A phenylalanine on one of the target's strands, flanked by hydrophobic neighbours and arginines, was the landmark of this site. The target was a peptidase S24/S26A/S26B/S26C domain-containing protein from Actinomycetes, and an 88-residue minibinder met it with two helices, a loop and a short C-terminal strand. All structures and binding outcomes here were computed, not measured.

Target: MNNLVRVIGPSMSPTLKTGDVVWVDYERPPAPRDVVLVRWPSRPAQLSVKRAVRAEGDGWHVEGDNPFGSTDSRELGPALVLGVIRFRLWPRPRRLA

Starting binder, the first running best: MKDHLSNDEKEEILFDLIVELYDAVMDGKSAEDLEKILNKYLKKVKRLLPKNKKQLKSVERDLRKYYLNYKIKHKYGGPPSATLSMVV

Structure prediction before any mutation:
């Protein structure tokens, strides 16, 4: 798996925005409030970046940070967490809140 | 001595490297200067993990991966190349 992911779409605004490049830690277990890279059982070709809320079933209930809308576990059910995202690398390095 | 790094301690070390490499790239430092920065952090981690070889290998691998991204940026400029991926 590639550690670098480019963010597309608004669902994690203001935490992350389109064009941000983040580093994915595939070896860190997720915890509540982590930003995570996920796969959806219902859309297995689609990767998403969301915020982990709680463990649920074999995966995690995850939600986008954008208050104006996100397609996430509220519609799609629990997601499979692939890795945890702690930093944005570009445009400027920043810890994610 | 603990001979162990928590996830938060690893995060601090990785983030400090990232910031220092970023600043060096923005200041126009040489590739040799970037390598010196990496080696400083590799030495630090070796001192913190004198016996924990499993964790040392893991942290060194991550430090080298971060370094590679800034070495590429130094050579080519612009955002790091992501070979993937989108997030919707």
């Amino acid at each position: 798996m590639n550690n670098l992911v480019r963010v597309i779409g608004p669902s994690m605004s203001p935490t992350l925005k389109t064009g941000d490049v983040v580093w994915v830690d595939y070896e860190r277990p997720p915890a509540p409030r982590d930003v995570v890279l996920v796969r959806w059982p219902s859309r297995p070709a689609q990767l998403s970046v969301k915020r982990a809320v709680r463990a649920e079933g074999d995966g995690w209930h995850v939600e986008g940070d954008n208050p104006f809308g996100s397609t996430d576990s509220r519609e799609l059910g629990p997601a499979l967490v692939l890795g945890v995202i702690r930093f944005r690398l570009w445009p400027r390095p920043r810890r994610l809140a | 001595m603990k001979d162990h790094l928590s996830n938060d301690e690893k995060e601090e070390i990785l983030f400090d490297l990232i910031v220092e490499l970023y600043d060096a790239v923005m200041d126009g430092k040489s590739a040799e200067d970037l390598e010196k920065i990496l080696n400083k952090y590799l030495k630090k981690v070796k001192r913190l993990l004198p016996k924990n070889k499993k964790q040392l290998k893991s942290v060194e691998r991550d430090l080298r991966k971060y370094y590679l991204n800034y070495k590429i940026k130094h050579k080519y400029g612009g955002p790091p190349s992501a070979t993937l991926s989108m997030v919707v």

## Mutant 1: S85R

S85R was expected to leave the complex about as stable as before. Ser85, on the binder's strand, had made a backbone hydrogen bond with target Arg6. Arginine lay against target Ile8 instead, apparently an even trade.

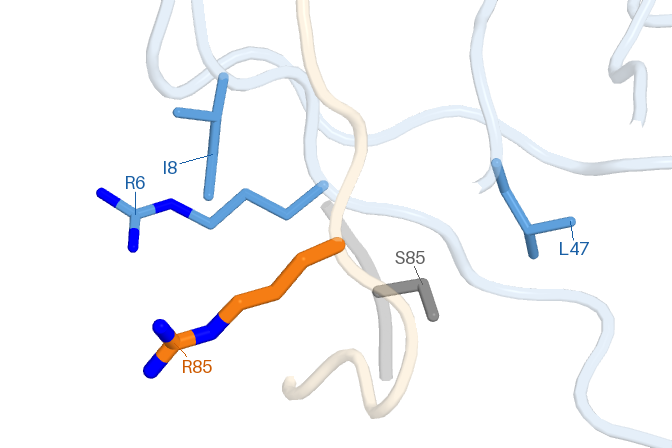
S85R near target Arg6, Ile8 and Leu47, with the old side chain gray, the new one orange and target residues blue. The close-ups each come from a single predicted structure, whose polar contacts are dashed; the description keeps to bonds found in a majority of the models.

## Mutant 2: S85V

With S85V present, the binder's predicted hold stayed much the same. Valine, a good strand former, paired with the backbone of target Arg6 and Ile8 and nestled against Val5, Leu37, Leu47 and Ser48. Those added contacts brought no clear benefit.

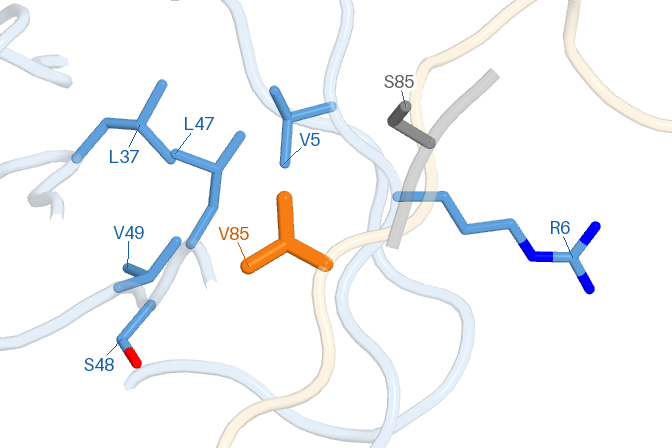
S85V among target Val5, Arg6, Leu37 and Leu47, with the old binder laid onto the new pose.

## Mutant 3: M86I

Basically, M86I pushed modelled binding nowhere. Methionine had rested on target Ile8, whereas isoleucine reached the patch around target Val5, Leu37, Leu47 and Val49. Backbone pairing changed too, suggesting that the strand had shifted into an equally acceptable arrangement.

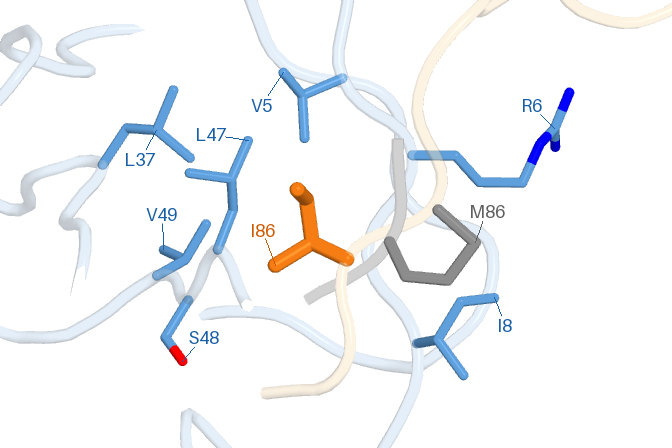
M86I among target Val5, Ile8, Leu37, Leu47 and Val49.

## Mutant 4: L14M+F15Q+I18F

Judged against the running best, L14M+F15Q+I18F conferred greatly diminished predicted binding. On the binder's first helix, Phe15 and Ile18 had covered target Phe87 and Pro93, while Leu14 only grazed Phe87. The mutant could not be placed reliably. Polar glutamine and bulky phenylalanine may both have fitted badly, but no single substitution could be blamed.

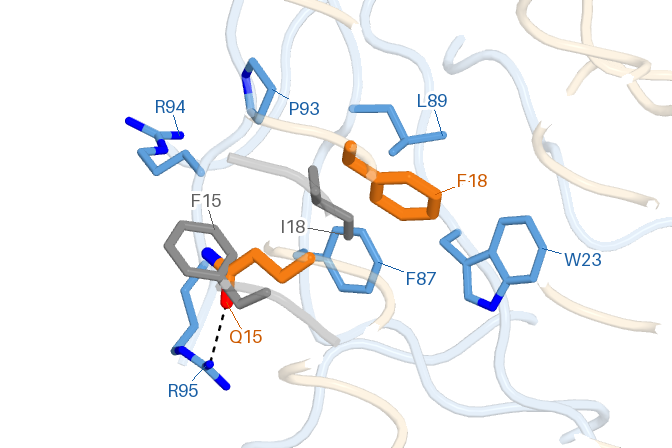
F15Q and I18F near target Trp23, Phe87, Leu89 and Pro93.

## Mutant 5: E11Q+F15L+Y70F

Here E11Q+F15L+Y70F lowered computed binding. The substitutions removed the charge that paired with target Arg86, shrank the side chain covering target Phe87 and Pro93, and deleted the hydroxyl bonded to the backbone of target Leu89. Any of these could have mattered, and no trustworthy pose emerged.

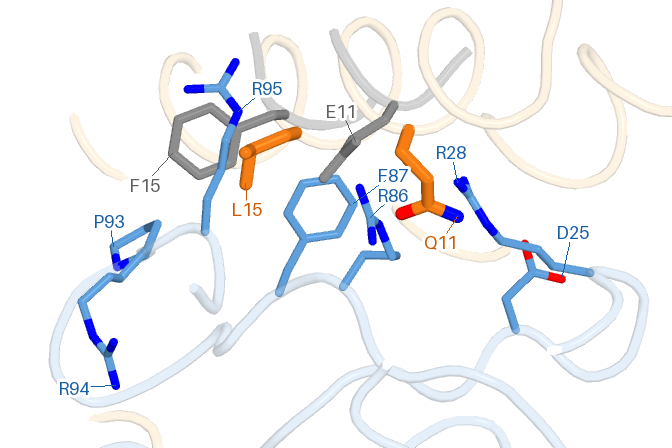
F15L and E11Q near target Arg86, Phe87 and Pro93, with the mutant laid onto the earlier design's pose.

## Mutant 6: Y22F

When Y22F was introduced into the running best, predicted binding held steady. Either ring sat against target Arg92 and Pro93, so the hydroxyl seemed dispensable in this background.

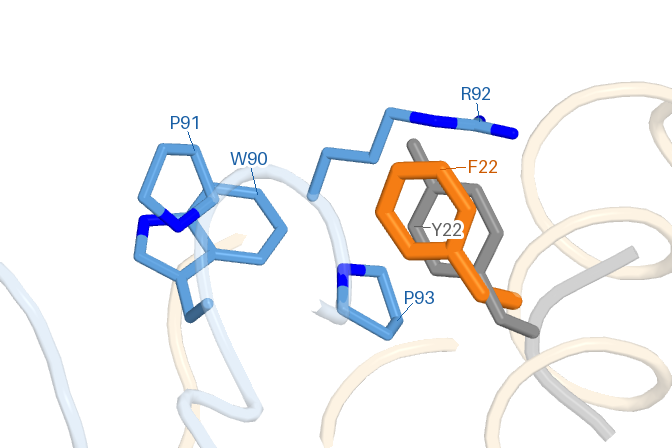
Y22F beside target Trp90, Pro91, Arg92 and Pro93.

## Mutant 7: R61Y

R61Y was expected to leave the strength of the complex essentially unchanged. The salt bridge from the binder's third helix to target Glu27 vanished, and the new tyrosine found no lasting partner. Binder Tyr22 gained contacts along target Trp90 to Arg92, so the bridge was perhaps either minor or compensated for.

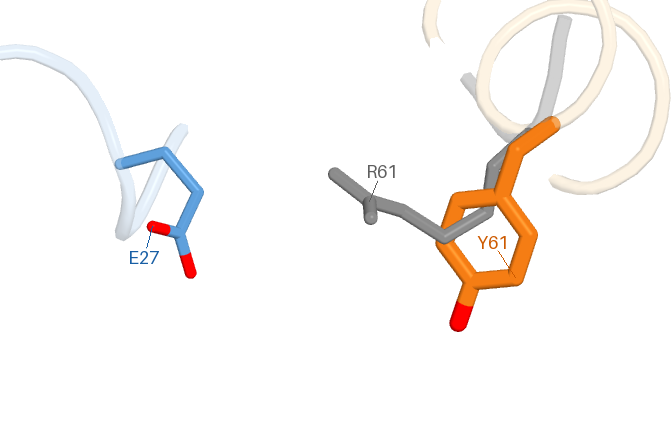
R61Y near target Glu27.

## Mutant 8: S58T

With S58T in place, the modelled grip stayed about level. Serine had hydrogen-bonded to target Glu27, which threonine only brushed, again suggesting that this glutamate contributed little.

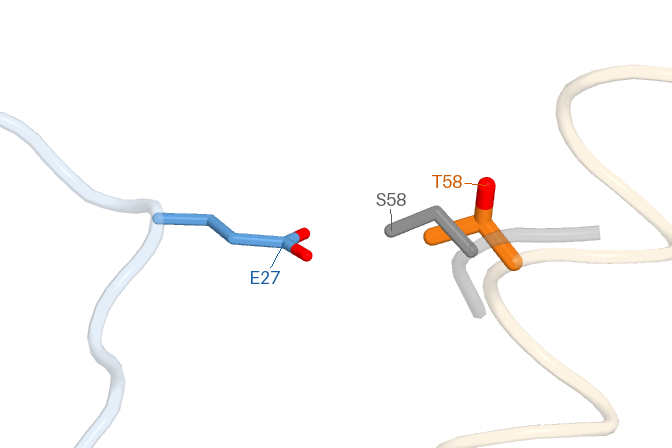
S58T near target Glu27.

## Mutant 9: Y22F+R61L+M86I

Basically, Y22F+R61L+M86I left predicted binding where it was. Binder Phe22 stayed on target Arg92 and Pro93, leucine gave up the bridge to target Glu27, and isoleucine again reached the patch around target Val5 and Leu47. The result echoed the single substitutions at these positions.

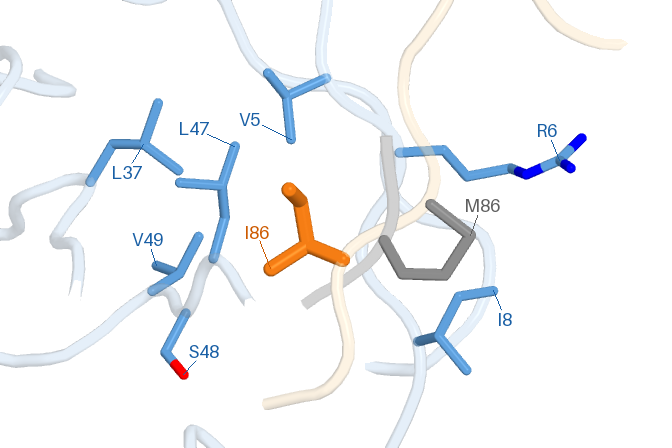
M86I beside target Val5, Arg6, Ile8 and Leu47.

## Mutant 10: V88S

Judged against the running best, V88S conferred no real change in computed binding. The binder's terminal valine had touched target Gln46 and bonded through its backbone to Lys50. Serine instead hydrogen-bonded to target Ile8 and Ser11, apparently an equivalent way to settle the tail.

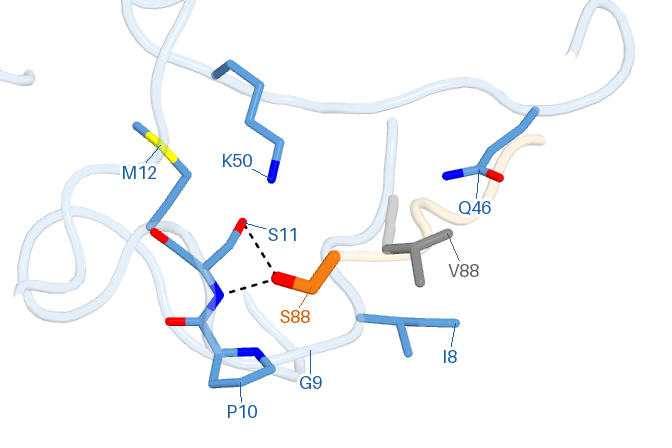
V88S near target Ile8, Ser11, Gln46 and Lys50.

## Mutant 11: K65Q

Here K65Q kept predicted binding steady. Glutamine lost lysine's hydrogen bond to target Asn3 but still leaned on target Trp23, so neither that bond nor the charge appeared essential.

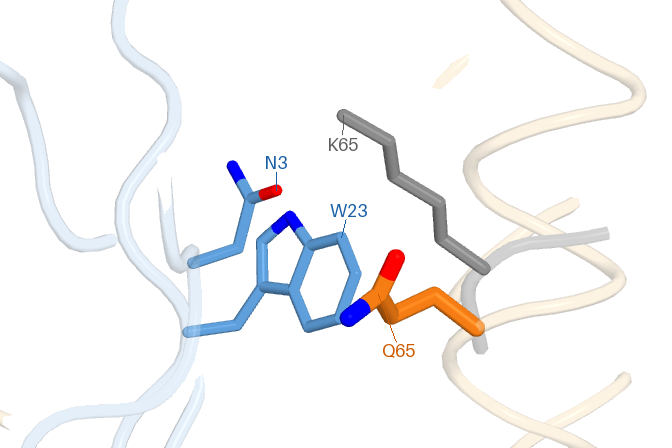
K65Q beside target Asn3 and Trp23.

## Mutant 12: I18N

When I18N was introduced, modelled binding declined. Isoleucine had nestled against target Phe87, Leu89 and Pro93. The mutant gave no reliable pose, but a polar amide would probably have shed water on that greasy surface without gaining hydrogen bonds in return.

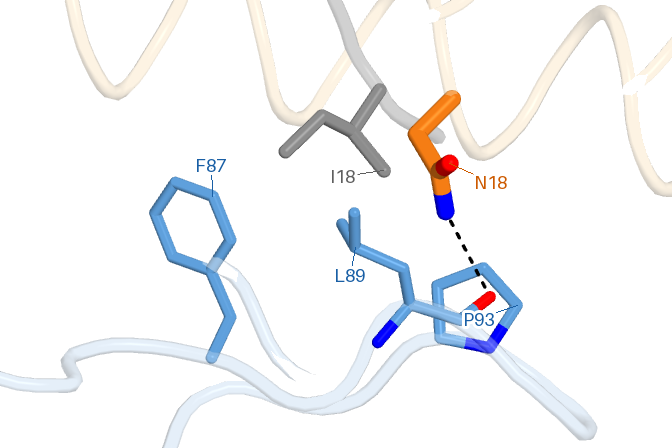
I18N near target Phe87, Leu89 and Pro93.

## Mutant 13: V87M

V87M was expected to leave the complex about equally strong. Methionine preserved the backbone bond to target Ile8 and the contact with Val49, while exchanging target Ser48 for Val7 and Met12. There seemed to be room for a longer hydrophobic side chain. The starting binder remained the running best.

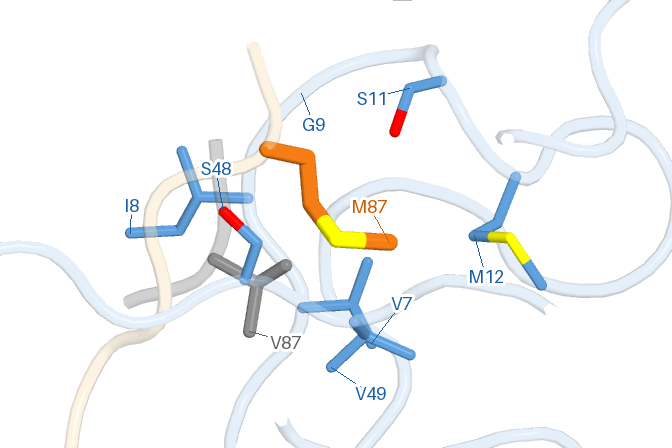
V87M among target Val7, Ile8, Met12, Ser48 and Val49.

## Mutant 14: E11D

With E11D present, the binder's predicted hold tightened greatly. Glutamate had formed a salt bridge with target Arg86, whereas aspartate bridged both Arg28 and Arg86 and still touched Phe87. Being one methylene shorter plausibly placed the charge better between the arginines.

Elsewhere, binder Tyr22 gained a hydrogen bond to the backbone of target Pro91, binder Asp8 lost its bridge to target Arg28, and binder Tyr66 left target Leu89. E11D was carried forward.

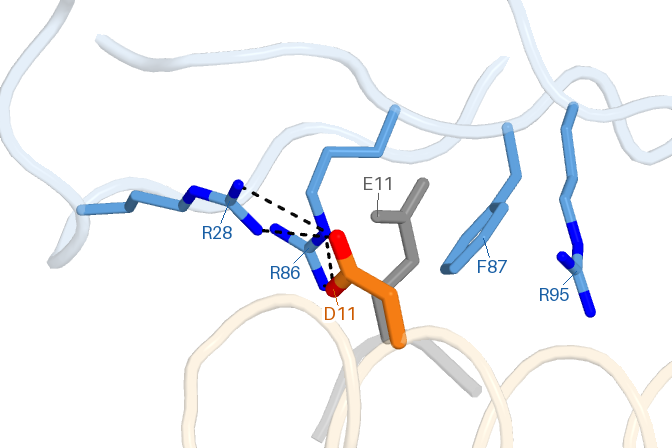
E11D among target Arg28, Arg86, Phe87 and Arg95.

## Mutant 15: T83N

Basically, T83N pushed computed binding upward from the E11D design. Threonine, in the binder's loop, had hydrogen-bonded to target Asn2, while asparagine only skimmed Asn2 and Leu4. Binder Tyr66 returned to target Leu89, but the local contacts did not explain the gain. T83N joined the running best.

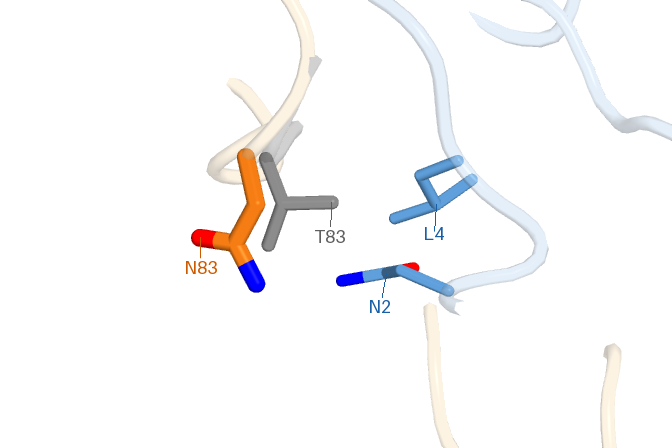
T83N near target Asn2 and Leu4.

## Mutant 16: E12D+Y66I+N69L

Judged against the running best, E12D+Y66I+N69L conferred much improved predicted binding. Binder Asp12 formed a salt bridge with target Arg95, which glutamate had hardly reached. Binder Ile66 stayed against target Trp23 and Leu89, giving up tyrosine's hydrogen bond to Trp23 and its contact with Phe87. Binder Leu69 settled onto target Leu4 and Leu89, where asparagine had made only glancing contact.

Better charge pairing and a more hydrophobic third helix may both have helped, although their shares could not be separated. All three substitutions were carried forward.

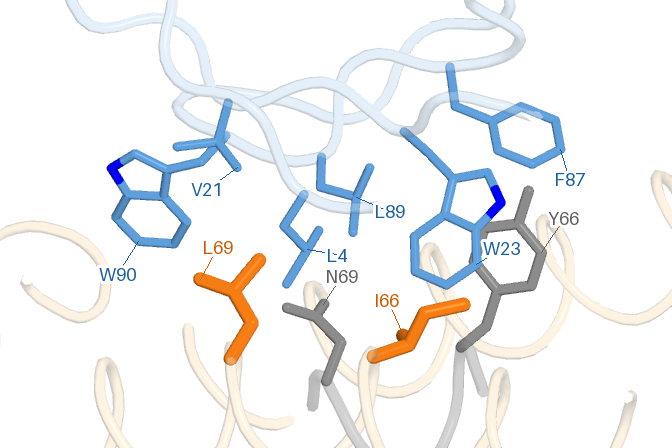
Y66I and N69L among target Leu4, Trp23, Phe87 and Leu89.

## Mutant 17: F15L+L69I+N83G

Here F15L+L69I+N83G sharply lowered modelled binding. Binder Leu15 retained target Phe87 and Arg95 but lost the ring's reach to Pro93 and Arg94. Binder Ile69 added target Trp23, while binder Ile66 slipped off target Leu89. With glycine, the loop lost a backbone hydrogen bond that it made to target Asn2 in the running best.

Every mutant that replaced binder Phe15 fared worse, which made the missing ring a suspect, but that position was never changed alone.

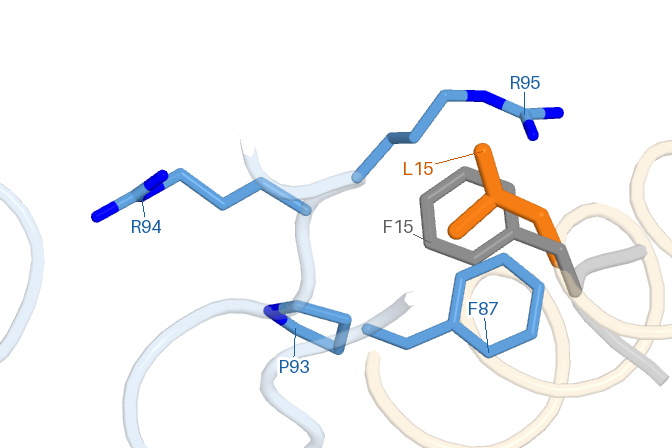
F15L beside target Phe87, Pro93, Arg94 and Arg95.

## Mutant 18: K73I+S85Q+M86I

When K73I+S85Q+M86I was introduced into the running best, predicted binding held about steady. Binder Ile73 lay on target Trp90, as lysine had. Glutamine traded the backbone bond to target Arg6 for contact with Ile8, and binder Ile86 moved to the patch around target Val5 and Leu47. The strand again seemed to rearrange without profit, and none of these substitutions was kept.

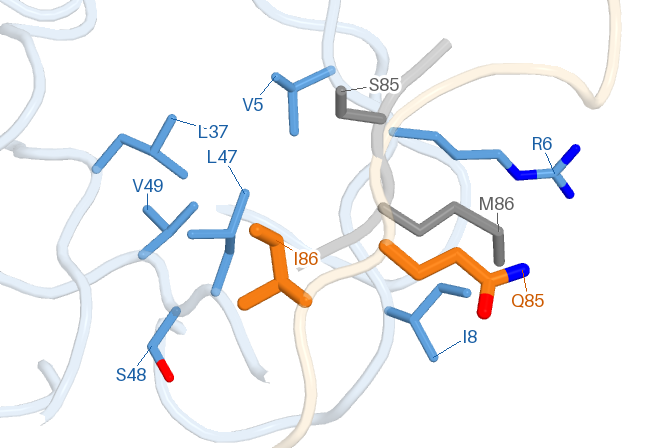
M86I and S85Q near target Val5, Arg6, Ile8 and Leu47, with the old binder laid onto the new pose.

## The overall best and what the target favored

The best design carried E11D+E12D+Y66I+N69L+T83N. It was predicted to bind far better than the start, with a confidently modelled interface.

Final binder: MKDHLSNDEKDDILFDLIVELYDAVMDGKSAEDLEKILNKYLKKVKRLLPKNKKQLKSVERDLRKIYLLYKIKHKYGGPPSANLSMVV

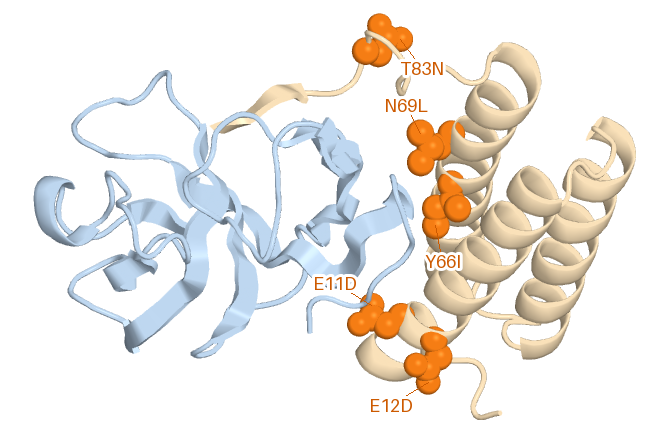
The whole final complex, with the target pale blue, the binder pale orange and side chains that differ from the start as orange spheres.

The predictions favored hydrophobic cover over target Phe87, Leu89 and Pro93, supplied by binder Ile18 and probably the ring of Phe15. Beside it, they favored a short acid at binder position 11 to engage target Arg28 and Arg86. Binder Asp12, Ile66 and Leu69 were favored as a set, presenting an acid to target Arg95 and aliphatic side chains to target Trp23, Leu4 and Leu89. Asparagine was preferred to threonine at binder position 83, for unclear reasons.

The binder's terminal strand paired with target Arg6 and Ile8 and accepted varied side chains without improving, as did binder positions 22, 58, 61 and 65. The changes to avoid were a polar residue at binder position 18 and, less certainly, loss of the ring at 15 or the charge at 11.